An exposed glutamate stands out on one helix of this site on methylglyoxal synthase, an enzyme from Pseudomonadota. Nearby, alanines and leucines from two helices form a largely nonpolar surface, which a 75-residue helical minibinder covers.

The target sequence is: MSHSPETPPRMTIGLVAHDGQKRAMGQWVAANATVLGHHALVATGTTARVLKEQNPTFDITGLKSGPFGGDQQLGALIAEGHLDCLIFFVDPMEPQPHDVDVKALIRLAQVHEIPAACNRATADLMITSPLFGVLRAGSFPPAEERFAVYANRKV

The starting binder is: SSEREIYRGAILMLYMNKVGSNPEDVKELSKILKKSNDPKKLEEVREEALKFLDKHGVGDDKELRELIEKLIKAN

Folding the sequences together gives this model.
């Protein structure tokens, strides 16, 4: 055991929630502290404040609040390879017109091939995947390499 | 800077809204805009971004042009 081949890389995870889902996201983060506590969390301003209140020991960086800053910053982080996955708790029952632009962010995540979850169920699947913590934004190593990282090593 | 990040993100999102999200085109625009992190390349970014917008039929779009100028003038 003295030669553990590797530790999963620390990821930067984008967290966004519509107003009605911010408290649920904070609870979800706390419930998954073992996995998420090893990563850097980035959230839009109001979401970051709620998450910090519920999870004061986490490494959480808050982006700007409101309609003119945070989602644009997050979009740039995705496009520039600084975000490794996106978790977005969408409120299907009461989306607000001036809330974060779900469509644009998901399209950027698709273009740049980072994992994106748009609800809690998908986020749960994402963070329990053997691939979680080994994927990198904008680049996917050959499947052999990704599987080897889970089994015993790094590339 | 965070101000430049905002403008780069805004340009990408508005471009995709007006034109579409062809992956190669979005990645090309993103690479052009990312050069704005180097102050010595700001004029190059302006020229390349405007040429890109022209190629994709939105070179005269006032909102996109305004955002590019804000990106160039940001601190």
């Amino acid at each position: 055991m003295s030669h553990s081949p590797e530790t999963p890389p620390r990821m930067t995870i984008g967290l966004v929630a519509h107003d009605g889902q911010k408290r649920a996201m904070g609870q979800w983060v706390a419930a998954n502290a073992t996995v998420l506590g090893h990563h850097a969390l980035v959230a839009t301003g109001t979401t970051a404040r709620v998450l910090k209140e519920q999870n004061p020991t986490f490494d959480i960086t808050g982006l700007k609040s409101g309609p003119f800053g945070g989602d644009q910053q997050l979009g740039a982080l995705i496009a520039e390879g600084h975000l490794d996955c996106l978790i977005f708790f969408v409120d299907p029952m009461e989306p607000q017109p001036h809330d974060v632009d779900v469509k644009a962010l998901i399209r950027l995540a698709q273009v740049h091939e980072i994992p994106a979850a748009c609800n809690r169920a998908t986020a749960d699947l994402m963070i329990t995947s053997p691939l979680f913590g080994v994927l990198r934004a904008g680049s996917f190593p050959p499947a052999e390499e990704r599987f080897a990282v889970y089994a015993n090593r790094k590339v | 800077s965070s101000e430049r990040e905002i403008y780069r993100g805004a340009i990408l999102m508005l471009y995709m809204n007006k034109v579409g999200s062809n992956p190669e085109d979005v990645k090309e625009l993103s690479k052009i805009l990312k050069k704005s992190n180097d102050p010595k390349k700001l004029e190059e970014v302006r020229e390349e971004a405007l040429k890109f917008l022209d190629k994709h039929g939105v070179g005269d779009d006032k909102e996109l042009r305004e955002l590019i100028e804000k990106l160039i003038k940001a601190n």

Every structure and outcome here is computed, with each mutation's effect inferred from a modelled complex rather than measured. Each step alters the incumbent, the best design so far, and mutations carry forward only when their variant replaces it. All mutations are in the binder.

Given Ser2Asn and Glu5Asp in helix 1, the model expects essentially unaltered binding. The shorter Asp5 keeps the hydrogen bond to target Gln73, while Asn2 loses only glancing contacts. Binder Met16's backbone hydrogen bond to target Arg107 disappears. The incumbent stays.

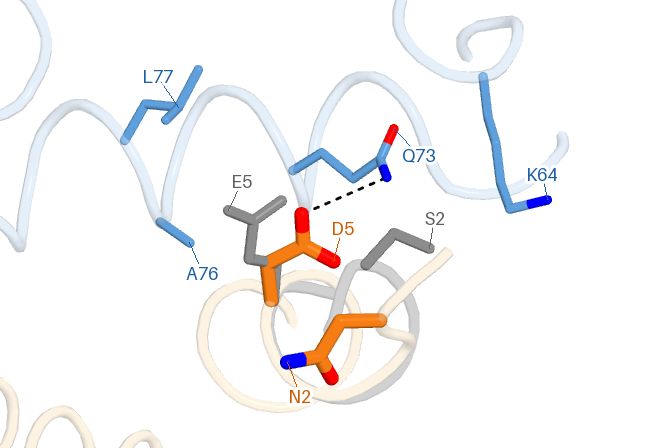
Glu5Asp and Ser2Asn appear near target Lys64 and Gln73, with old side chains gray, new ones orange and target residues blue. Dashes in these pictures mark polar contacts in a single prediction; the text counts only contacts that most of the models share.

Versus the incumbent, Ala10Ser with Leu12Glu is predicted to bind far worse. The original helix 1 residues only graze target Gln72 and Ala79, respectively, yet the variant has no reliable placement. A charge near nonpolar Ala79 may be costly, though this step cannot separate the mutations.

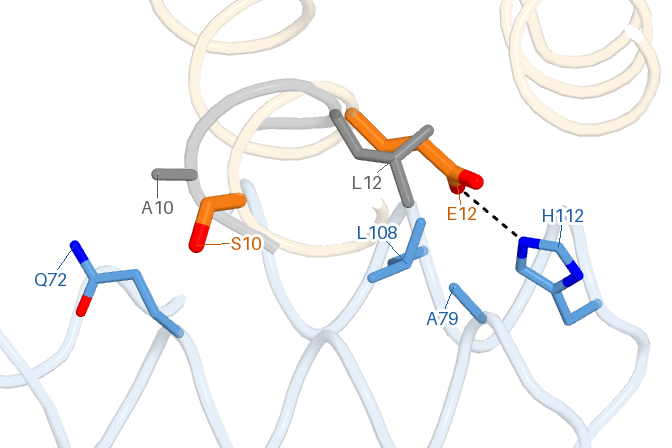
Leu12Glu and Ala10Ser are shown with target Gln72, Ala79, Leu108 and His112.

Predicted affinity for the Met13Val and Ser21Glu variant drops sharply. Met13, on helix 1, nestles against target Gln72, Ala104, Leu105 and Leu108, whereas loop residue Ser21 merely brushes the target. The model cannot dock the variant confidently, perhaps because short, branched valine lacks methionine's reach.

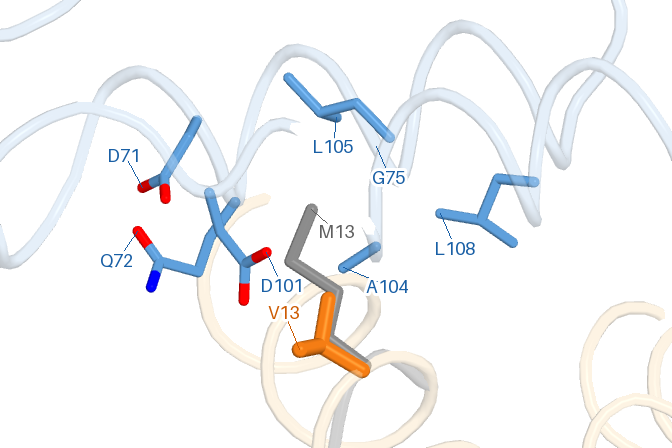
Met13Val is overlaid on the earlier pose among target Gln72, Ala104, Leu105 and Leu108.

With Val26Ile and Lys27Arg in helix 2, computed affinity roughly matches the incumbent's. Isoleucine preserves valine's packing against target Val111, and arginine trades lysine's packing there for a hydrogen bond to its backbone. Binder Ser30 gains a hydrogen bond to target His112. The extra bonds bring no evident benefit, and neither mutation is kept.

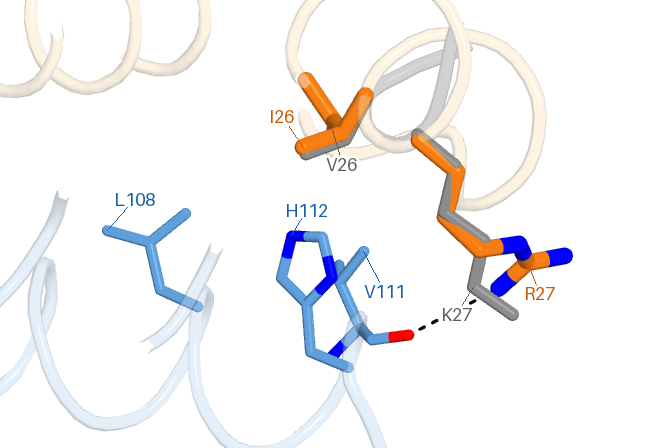
Val26Ile and Lys27Arg are drawn beside target Leu108, Val111 and His112.

Given Ile6Val and Ala10Trp, the model expects greatly diminished binding. In the incumbent, Ile6 rests on target Gly69 and Gln73, and Ala10 just reaches target Gln72. The variant's position is uncertain, possibly because tryptophan's large ring cannot fit where a methyl group sits.

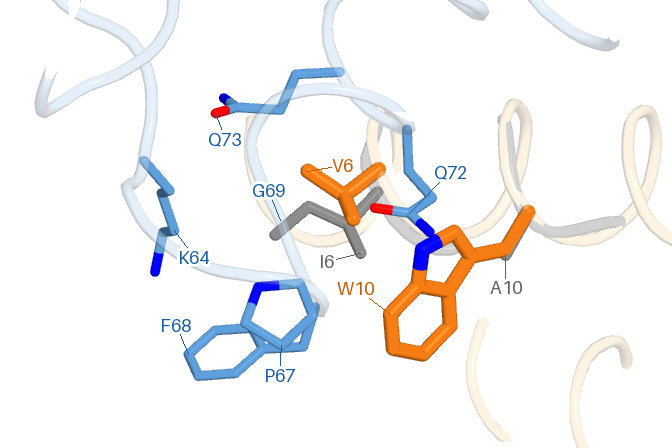
Ile6Val and Ala10Trp are overlaid on the earlier pose near target Gly69, Gln72 and Gln73.

Versus the incumbent, Ile6Val with Ala10Ser is predicted to bind better, and both mutations carry forward. Val6 retains target Gly69 and Gln73 and adds Lys64, while Ser10 still only grazes target Gln72. This variant differs from the previous one only at position 10, which implicates tryptophan in that loss. Serine's acceptability also casts suspicion on Leu12Glu earlier.

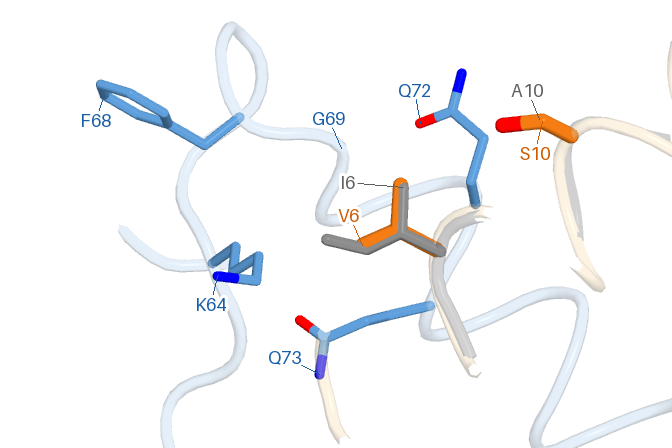
Ile6Val and Ala10Ser are shown with target Lys64, Gly69, Gln72 and Gln73.

Predicted affinity for the Arg8Trp and Gly9Gln variant falls steeply, and no dependable pose emerges. On helix 1, Arg8 forms a salt bridge with target Glu80 that tryptophan cannot make. Gly9 lies close to target Gln72 and Ala76, where a side chain may not fit. Either could explain the loss.

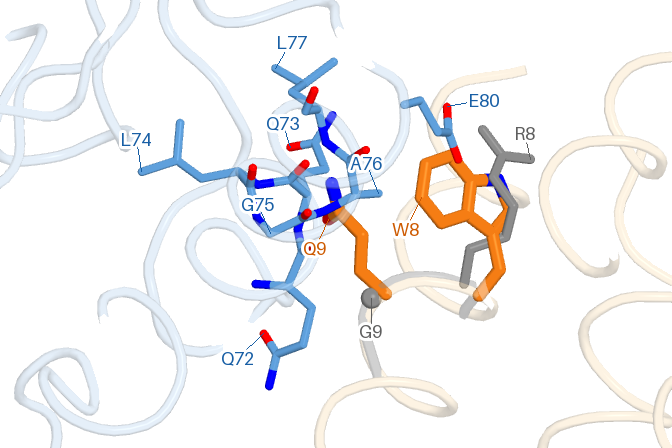
Gly9Gln and Arg8Trp are overlaid on the earlier pose beside target Gln72, Ala76 and Glu80.

With Leu12Tyr and Asn22His, computed affinity increases, making this the incumbent. Where leucine only skims target Ala79 and Leu108, tyrosine lies against Ala76, Ala79 and Glu80 and hydrogen-bonds to that glutamate. A ring over small nonpolar residues, tipped with a hydroxyl for the acid, seems well suited here. Loop position 22 makes no lasting contact before or after, so tyrosine is the likelier contributor.

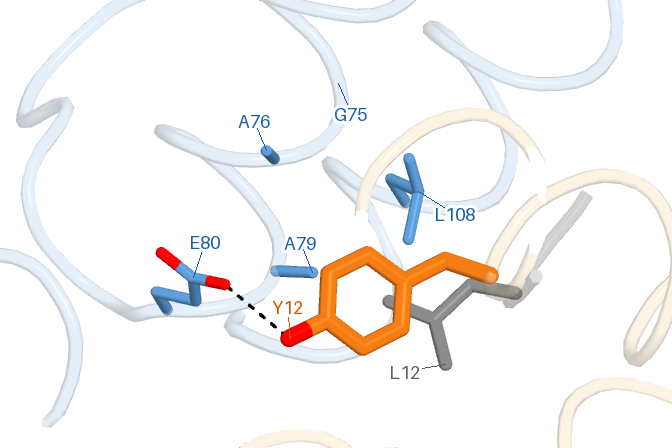
Leu12Tyr is drawn with target Ala76, Ala79, Glu80 and Leu108.

Given Tyr12Leu and Leu71Phe, the model expects much weaker binding and cannot place the binder reliably. The reversion removes the ring and hydroxyl that engage target Glu80. Leu71, in helix 4, has no regular target contact, but phenylalanine there could disturb the binder's own fold.

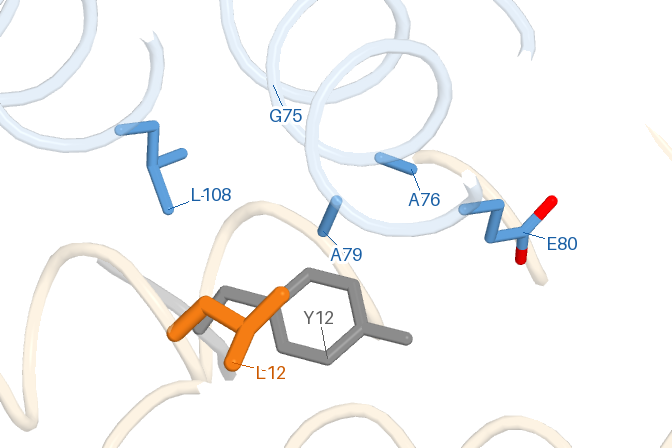
Tyr12Leu is shown beside target Ala76, Ala79 and Glu80.

Versus the incumbent, Asn17Met with Ser21Glu is predicted to bind better, and both are kept. Asn17, on helix 1, hardly meets target Arg107, but methionine reaches Val100, Lys103 and Ala104, plausibly extending the nonpolar interface. Glu21 has no stable partner. Binder Met13 exchanges target Leu108 for Gly75 and Asp101, while binder Val26 shifts from target Val111 to Leu108.

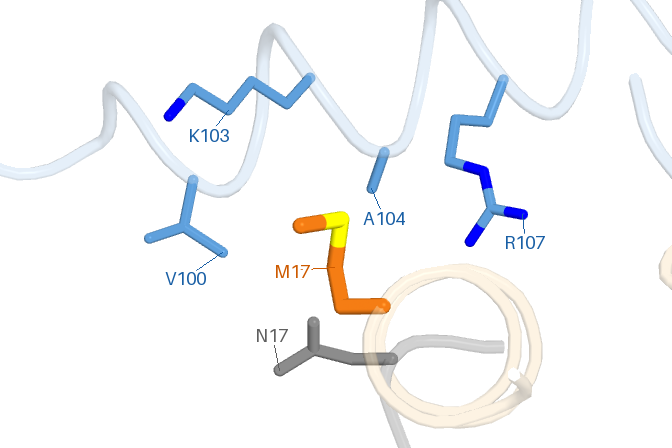
Asn17Met appears among target Val100, Lys103, Ala104 and Arg107.

Predicted affinity for the Ser30Tyr and Lys34His variant goes down. Both positions are on helix 2, against target Glu80. Tyr30 keeps that packing but loses serine's hydrogen bond to the backbone of target Ala79, and His34 loses lysine's contact, probably loosening this edge of the interface.

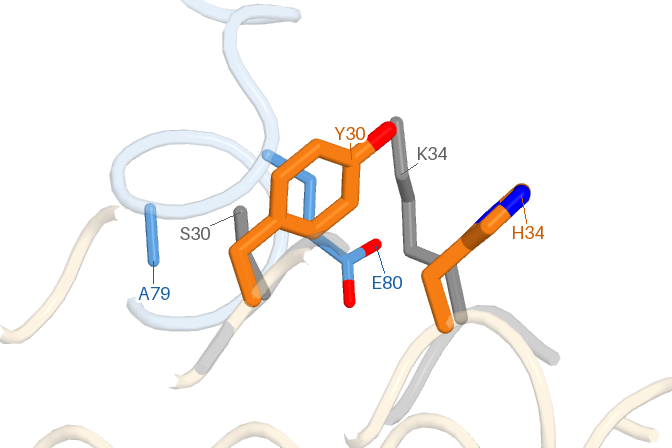
Ser30Tyr and Lys34His are drawn with target Ala79 and Glu80.

With Ser2Ile and Glu5Gly, computed affinity decreases. Position 2 remains marginal, but glycine gives up Glu5's hydrogen bond and packing with target Gln73, and binder Val6 loses target Gly69. Glycine's flexibility may also destabilize helix 1.

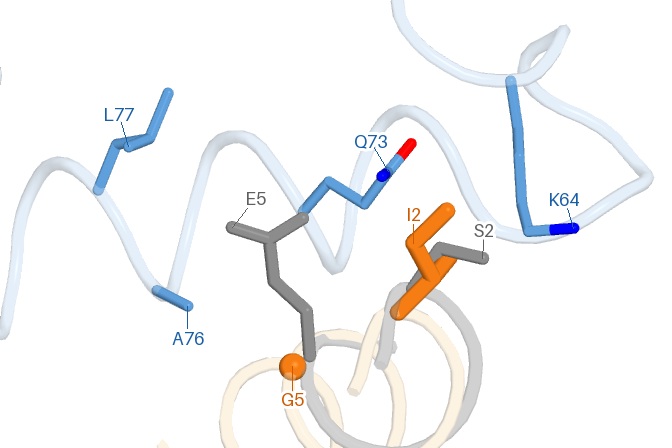
Glu5Gly and Ser2Ile are shown near target Lys64, Gln73 and Ala76.

Given Tyr12Leu and Glu24Lys, the model expects severely diminished binding, with no trustworthy pose. Glu24, on helix 2, only brushes target Val111. Two steep losses now share Tyr12Leu, suggesting that the incumbent depends on tyrosine's hold on target Ala76, Ala79 and Glu80.

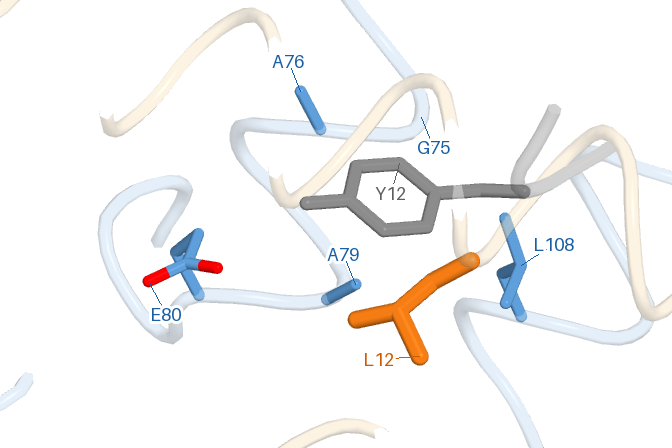
Tyr12Leu appears with target Gly75, Ala76, Ala79 and Glu80.

Versus the incumbent, Ser2Lys with Met13Gln is predicted to bind far worse. Lys2 stays peripheral, while Gln13 makes only faint contacts in place of methionine's packing against target Gln72, Gly75, Asp101, Ala104 and Leu105. Binder Met16 and Met17 lose contacts too. Glutamine is nearly methionine's length, so its polarity is the likely problem.

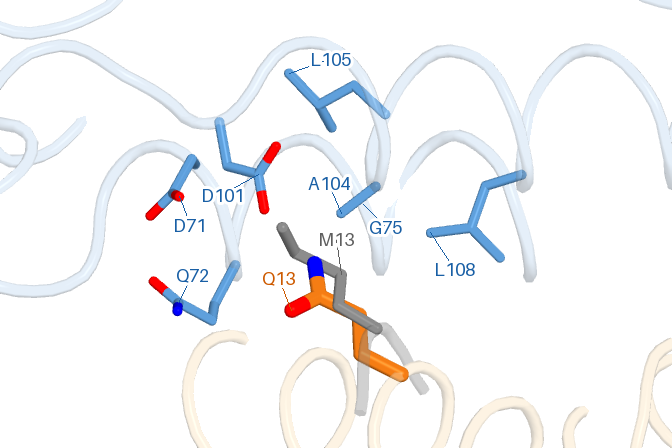
Met13Gln is drawn among target Gln72, Asp101, Ala104 and Leu105.

Predicted affinity for the Glu5Lys and Lys27Arg variant declines. Lys5 leans on target Gln73 and Ala76 but lacks the hydrogen bond that both acidic residues make to Gln73, perhaps because its amine cannot accept one. Arg27 only skims target Val111 and His112, where lysine packs, so both mutations may contribute.

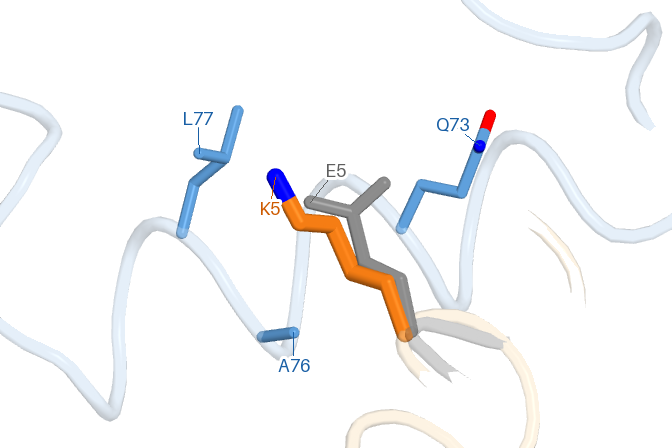
Glu5Lys is shown beside target Gln73, Ala76 and Leu77.

With Met13Val and Lys34His, computed affinity falls far below the incumbent's. Of methionine's partners, valine retains only target Ala104, and binder Glu5, Met16 and Met17 also lose contacts. His34 stays on target Glu80 and gains a hydrogen bond, so the damage probably comes from underfilling the space at position 13.

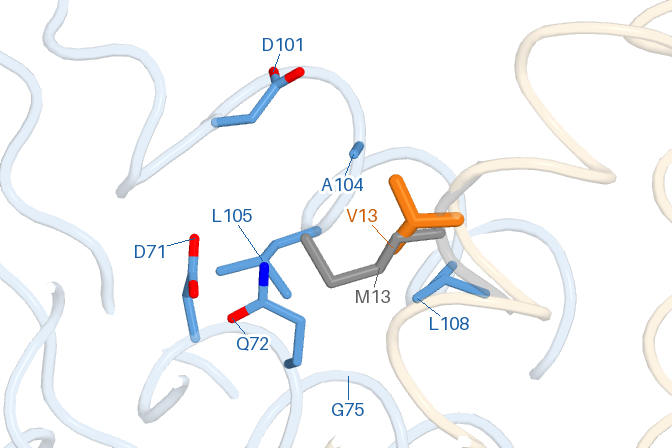
Met13Val appears among target Gln72, Gly75, Asp101, Ala104 and Leu105.

Given Met16Gln and Pro23Gly, the model expects diminished binding. Gln16, on helix 1, still rests against target Arg107 and Leu108 but loses the backbone hydrogen bond, and Gly23, on helix 2, loses most of proline's contact with target Val111. Binder Met17 and Val26 also shed contacts. The first step loses the same bond without evident cost, so reduced packing may matter more.

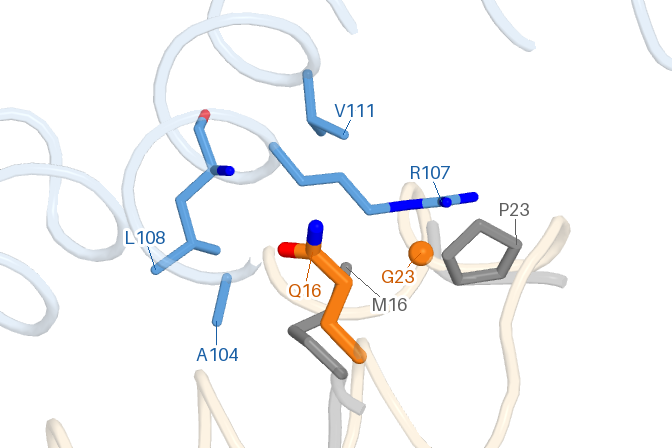
Met16Gln and Pro23Gly are drawn with target Arg107, Leu108 and Val111.

Versus the incumbent, Gly9Arg with Lys27Arg is predicted to bind far worse, and its placement is unresolved. Lys27 packs against target Val111 and His112, but earlier Arg27 variants still dock. Suspicion therefore falls on position 9, where arginine would likely crowd target Gln72, Gly75 and Ala76, which even glycine touches lightly.

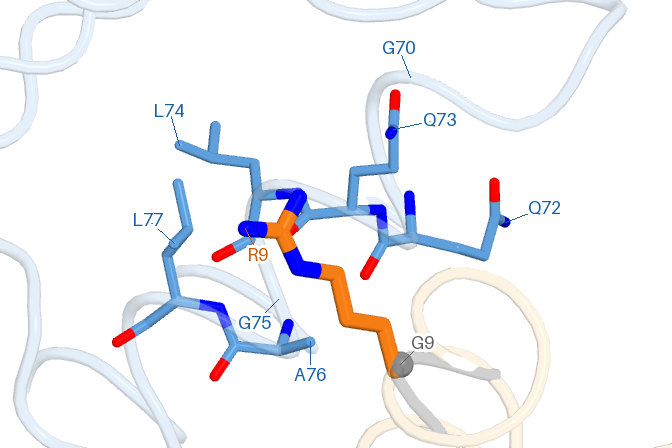
Gly9Arg is overlaid on the earlier pose near target Gln72, Gly75 and Ala76.

The best design overall carries Ile6Val, Ala10Ser, Leu12Tyr, Asn17Met, Ser21Glu and Asn22His. It has a confidently modelled interface and is predicted to bind far better than the start.

Its sequence is: SSEREVYRGSIYMLYMMKVGEHPEDVKELSKILKKSNDPKKLEEVREEALKFLDKHGVGDDKELRELIEKLIKAN

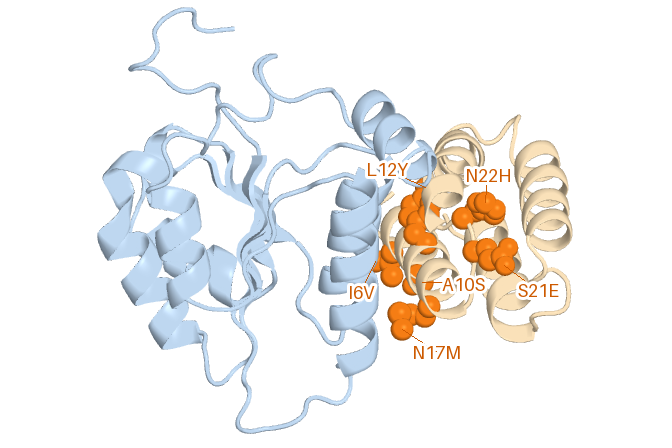
The final complex shows the target in pale blue and the binder in pale orange, with side chains that differ from the start as orange spheres.

The predictions favor a binder whose first helix carries most of the interface. It presents long, flexible, nonpolar side chains to the target: Met13 between Gln72 and Leu105, Met16 on Arg107 and Leu108, and Met17 on Val100, Lys103 and Ala104. Binder Tyr12 covers target Ala76 and Ala79 and joins binder Arg8 in engaging target Glu80. An acidic residue at position 5 bonds to target Gln73, with nonpolar packing from position 6. Helix 2 supports these contacts, with Ser30 bonding to the target's backbone and Pro23, Val26 and Lys27 covering target Leu108, Val111 and His112.

Because the mutations come in pairs, individual preferences remain inferences. With that caution, the predictions favor keeping glycine at position 9 and small residues at 10 and 30. They disfavor a short or polar residue at 13, glycine or lysine at 5, and the loss of either Arg8 or Tyr12.